User: The target is the ribonuclease VapC from Actinomycetes.

Target sequence: MSYLLDTNVLSETRKRQCNAGVRRWISGIDPERLHVSVITVGELGRGVARLRQRGDQEQADMFERWLDDLIDGFGSRVLSVDSRVVRGWSAQPVSRTMPTADALIAATAAVYSLTLVTRNTADFDGVGIQLVNPFDNA

Starting nanobody, numbered sequentially like the target: QVQLVETGGGLVQPGGSLKLSCAASGSTDSINVMGWYRQAPGKQRELVATMLFGEPRISEDSVKGRFTISRDNAKNTVYLQMNSLKPEDTAVYYCNAGVWYSRKYQYWGQGTQVTVSS

All structures and outcomes here are a model's predictions, unverified by measurement.

Does the binder's F53N mutant bind more tightly than the starting template?

Model: No, predicted binding is weaker. F53 in CDR2 rests against target T13, R23 and I26. Asparagine reaches only R23, and its backbone hydrogen bond there apparently cannot replace the lost nonpolar contact.

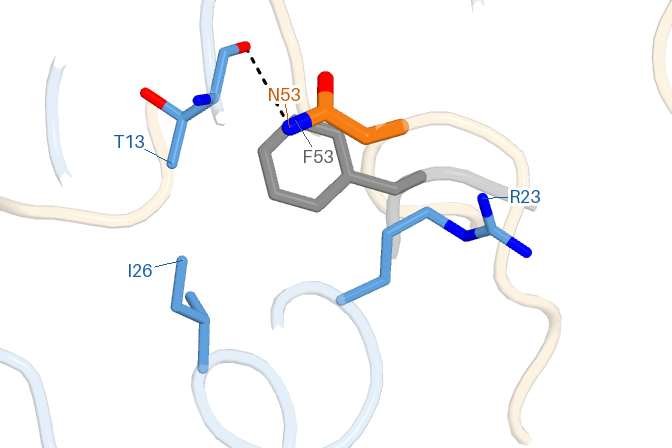
F53N beside target T13, R23 and I26, with the old side chain gray, the new one orange and target residues blue. The close-ups each come from a single predicted structure, whose polar contacts are dashed; the discussion ignores those that don't recur across predictions.

User: Would Y105R, in CDR3, outcompete the template?

Model: Plausibly not; they look evenly matched. Arginine trades a hydrogen bond to target D72 for salt bridges with D69 and D72. Binder K104 loses its own bridge to D72 and S102 its hydrogen bond, which may cancel the gain.

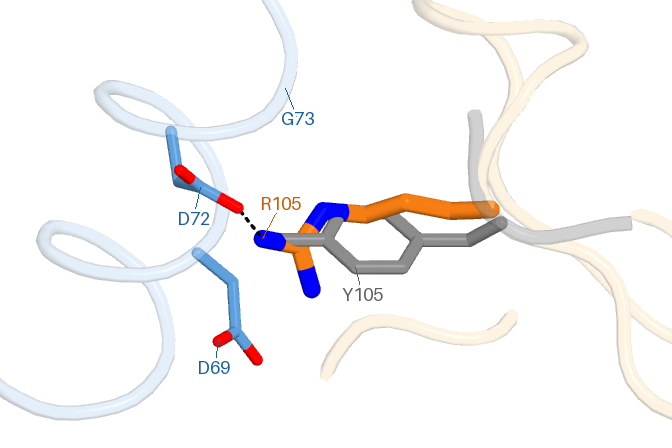
Y105R with target D69, D72 and G73.

User: Is the effect of L52R/Y101Q on affinity positive, negative or null?

Model: Strongly negative, by prediction. Binder L52 touches target I26 and S27, while Y101 in CDR3 lies against D69, L70, G73 and F74. The mutant cannot be placed reliably, and neither substitution can be blamed alone.

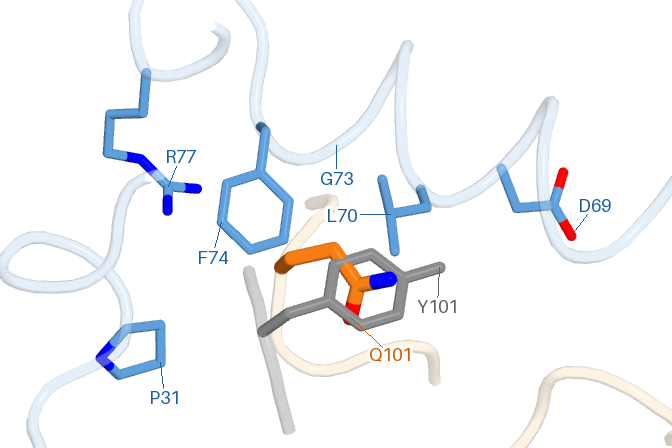
Y101Q with target L70, G73 and F74.

User: Is binding worse or better with S102T?

Model: Better, in the model, so it becomes the template. Threonine keeps serine's contact and hydrogen bond with target G73. Elsewhere, binder E55 meets target R24, while binder R57 and Y105 hydrogen-bond to the backbones of S27 and D69. The branched side chain may steady CDR3.

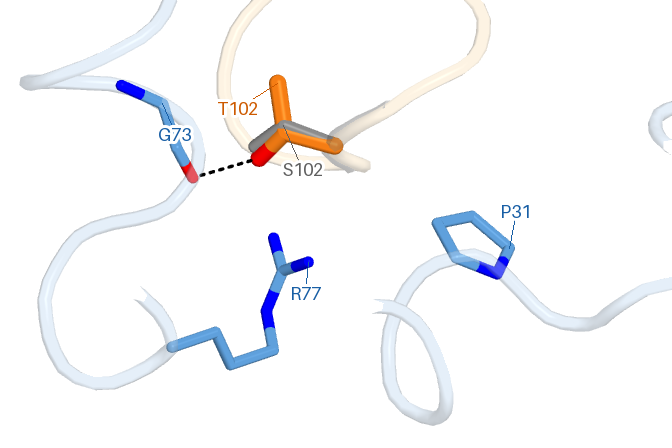
S102T with target P31, G73 and R77.

User: Does W100H bind more tightly than this template?

Model: No, computed binding is far weaker. W100 in CDR3 fills a largely hydrophobic patch of target L5, L10, T13, I26 and L34. The smaller, more polar histidine leaves it for P31 and the I29 backbone, and several CDR2 contacts disappear. Tryptophan probably anchors the interface.

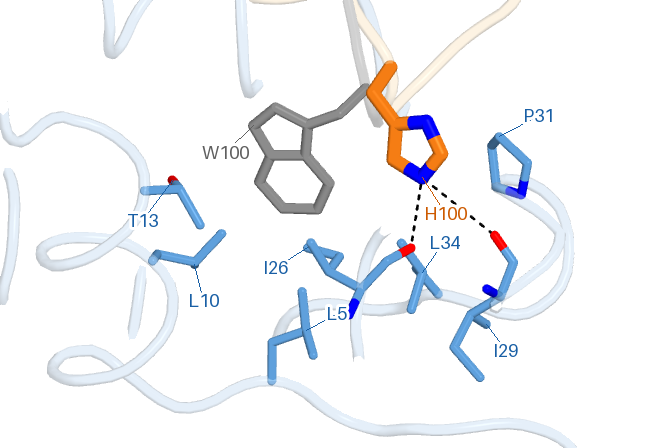
W100H with target L5, L10, I26, I29 and P31.

User: Would Y101W outcompete the template?

Model: No, plausibly it would lose. Tryptophan keeps tyrosine's contacts and adds target W66, but binder Y105 loses its contact with G73 and its hydrogen bond to D69. The larger ring may disturb the rest of the loop.

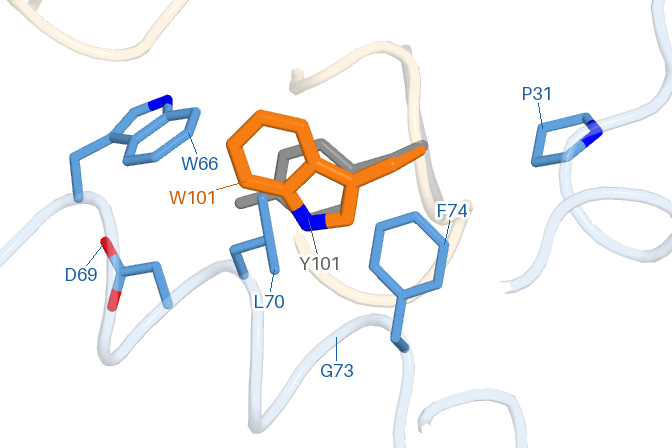
Y101W with target W66, D69, L70 and F74.

User: What effect does Y101R have on affinity?

Model: A large negative one is predicted, with no trustworthy bound arrangement. A flexible, charged chain is probably a poor substitute for tyrosine's ring against target L70 and F74.

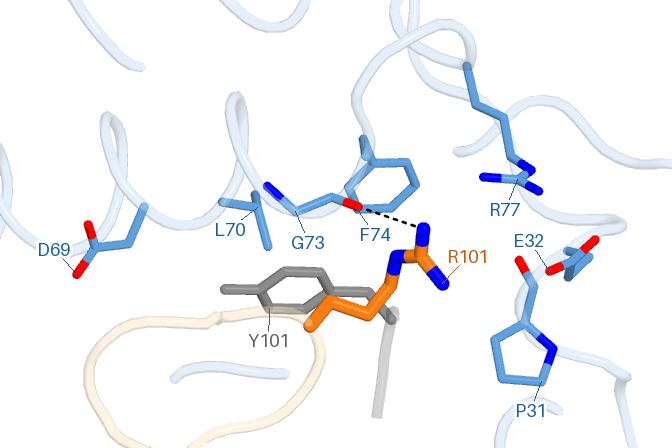
Y101R with target D69, L70 and F74.

User: Is binding worse or better with F53E?

Model: Worse, as modelled. Glutamate only grazes target R23, despite their opposite charges, and gives up phenylalanine's contacts with T13 and I26. Together with F53N, this suggests the site prefers a nonpolar side chain.

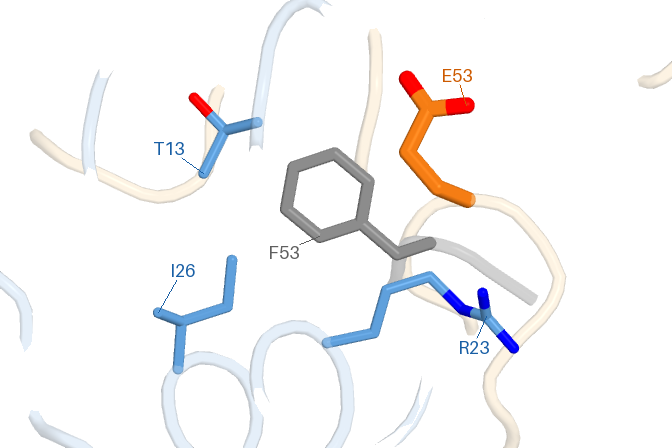
F53E with target T13, R23 and I26.

User: Does F53N/R103G bind more tightly than the template?

Model: No, it is expected to bind far more weakly. N53 makes no lasting contact, and glycine replaces the salt bridge from binder R103 to target D30 with a backbone hydrogen bond to R77. The binder shifts, and its R57 lets go of target S27. F53N is unfavorable by itself, so the cost of R103G is uncertain.

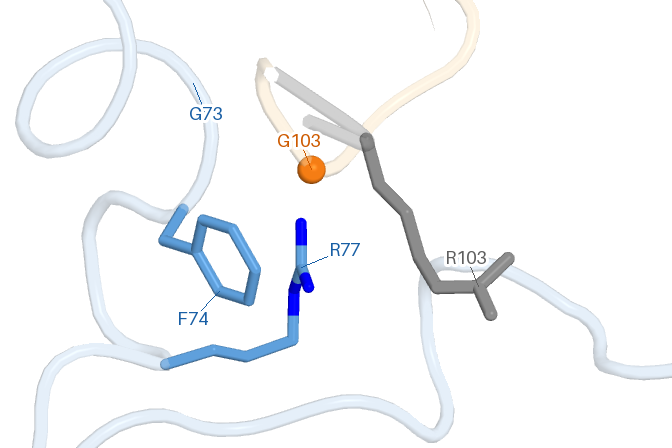
R103G with target G73, F74 and R77, the old binder laid onto the new pose.

User: Would W100F/Y105L outcompete the template?

Model: No, it would probably lose. Phenylalanine keeps target T13, I26 and L34 but falls short of L5 and L10. Leucine just brushes D69, losing tyrosine's hydrogen bonds to D69 and D72. Either loss could be responsible.

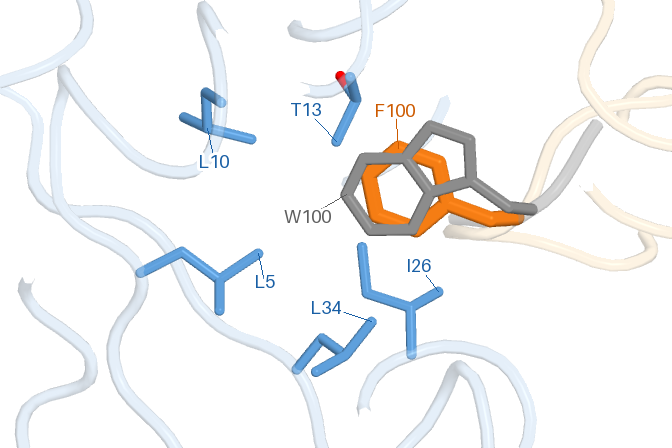
W100F with target L5, L10, T13, I26 and L34.

User: Is the effect of S30N, in CDR1, positive, negative or null?

Model: Null, by prediction, so the template stays. Serine has no stable contact, and asparagine only skims target W66 and D69, presumably too lightly to matter.

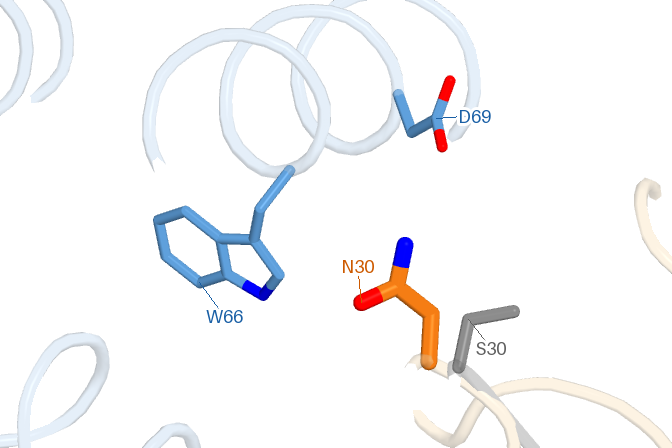
S30N with target W66 and D69.

User: Is binding worse or better with L52I?

Model: Better, in the model, and it joins S102T in the template. Leucine touches target I26 and S27, whereas isoleucine touches only S27, so the contacts do not explain the improvement.

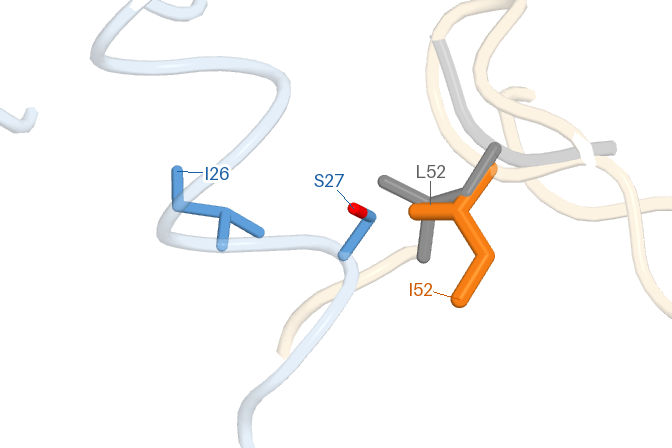
L52I with target I26 and S27.

User: Does E55S/Y101Q bind more tightly than this template?

Model: No, predicted binding is far weaker, with no dependable pose. The mutant removes both binder E55, which lies along target R23, R24 and S27 and forms a salt bridge with R23, and the Y101 ring. Y101Q is common to two such mutants, which makes it suspect, but it is never tested alone.

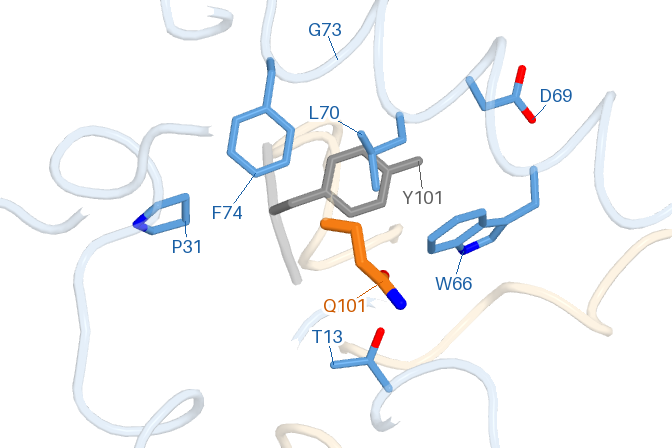
Y101Q with target L70, G73 and F74, the mutant laid onto the earlier design's pose.

User: Would Y101N outcompete the template?

Model: No, plausibly it would lose. Asparagine retains target G73, F74 and the backbone bond to R77, and hydrogen-bonds to the L70 backbone. However, it no longer packs against D69 or L70, and binder Y105 loses contacts with D69 and G73. As with tryptophan, changing this residue seems to unsettle Y105.

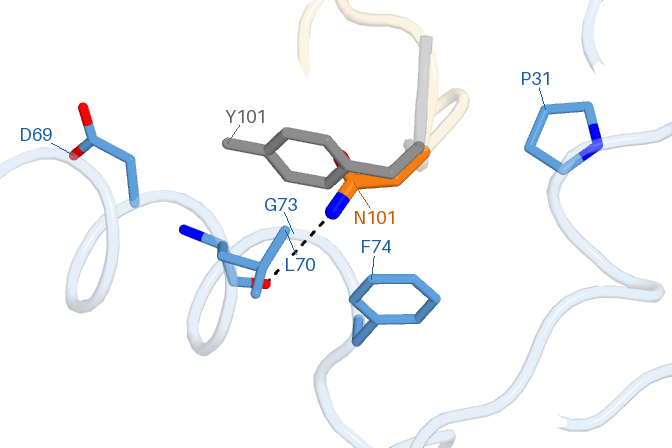
Y101N with target D69, L70, G73 and F74.

User: What effect does F53L/Y105W have on affinity?

Model: A positive one is computed, and both substitutions enter the template. Leucine keeps phenylalanine's packing against target T13, R23 and I26, and tryptophan keeps tyrosine's against D69, D72 and G73. Both lose hydrogen bonds, while binder W100 gains target F74. Nonpolar fit may matter more than those bonds, though the credit cannot be divided.

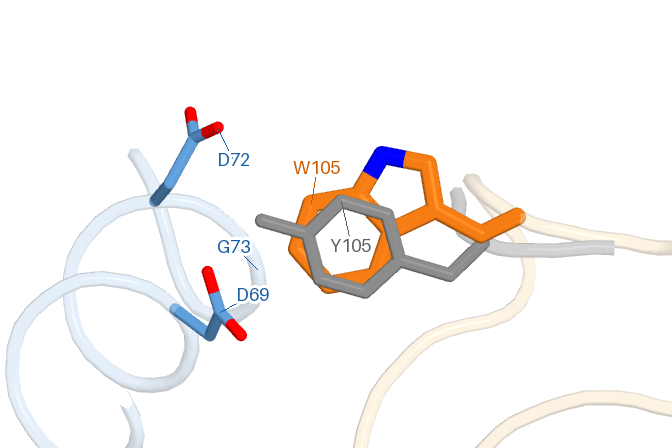
Y105W with target D69, D72 and G73.

User: Is binding worse or better with K104R?

Model: Neither; it is predicted to be unchanged, so lysine stays. Arginine keeps the hydrogen bond to the target D72 backbone and adds one to G73, but binder L53 loses contact with R23, perhaps offsetting it.

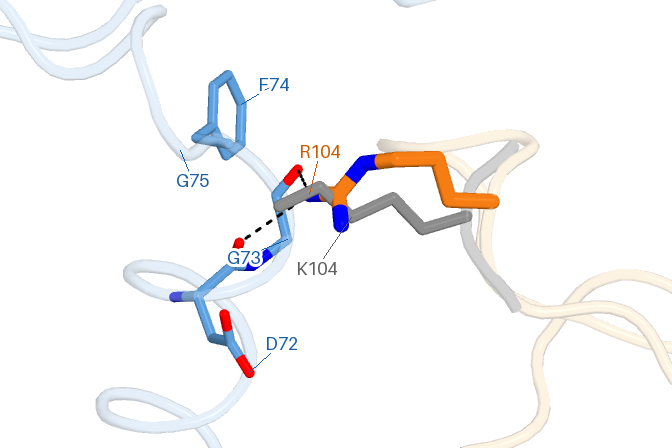
K104R with target D72, G73 and F74.

User: Which design is best overall?

Model: The L52I/F53L/S102T/Y105W mutant, which has a confidently modelled interface and is predicted to bind far better than the starting nanobody.

Its sequence: QVQLVETGGGLVQPGGSLKLSCAASGSTDSINVMGWYRQAPGKQRELVATMILGEPRISEDSVKGRFTISRDNAKNTVYLQMNSLKPEDTAVYYCNAGVWYTRKWQYWGQGTQVTVSS

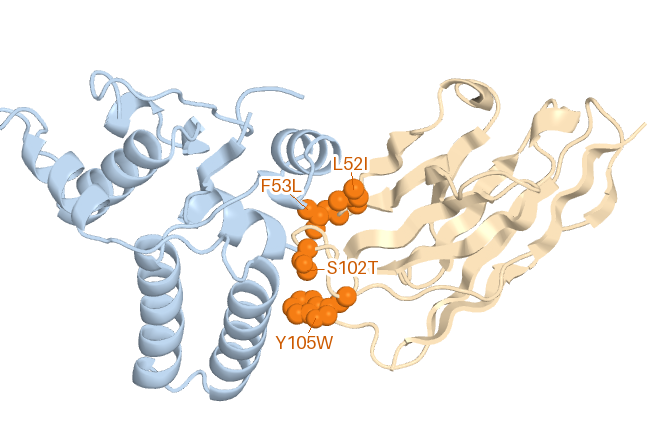
The final complex, with the target pale blue, the binder pale orange and side chains that differ from the start as orange spheres.

User: What does this target want from a binder?

Model: The predictions favor an aromatic pair at the heart of CDR3: W100 in the target's hydrophobic patch around L5, L10, I26 and L34, and Y101 against L70, G73 and F74. Beside them, they favor threonine at 102, hydrogen-bonded to target G73, and a broad side chain at 105 along D69, D72 and G73, with tryptophan in the best design. In CDR2, they favor isoleucine at 52 and a nonpolar residue, leucine or phenylalanine, at 53.

Charged binder residues border this core: E55 pairs with target R23 and R24, R57 hydrogen-bonds to S27, and R103 pairs with D30, though their individual value is untested. Binder positions 30 and 104 tolerate the conservative substitutions tried.

The predictions argue against polar side chains at 53, smaller rings at 100 and every tested replacement of Y101, larger or smaller. An added salt bridge or hydrogen bond does not by itself improve predicted binding, particularly when it comes at the cost of nonpolar packing.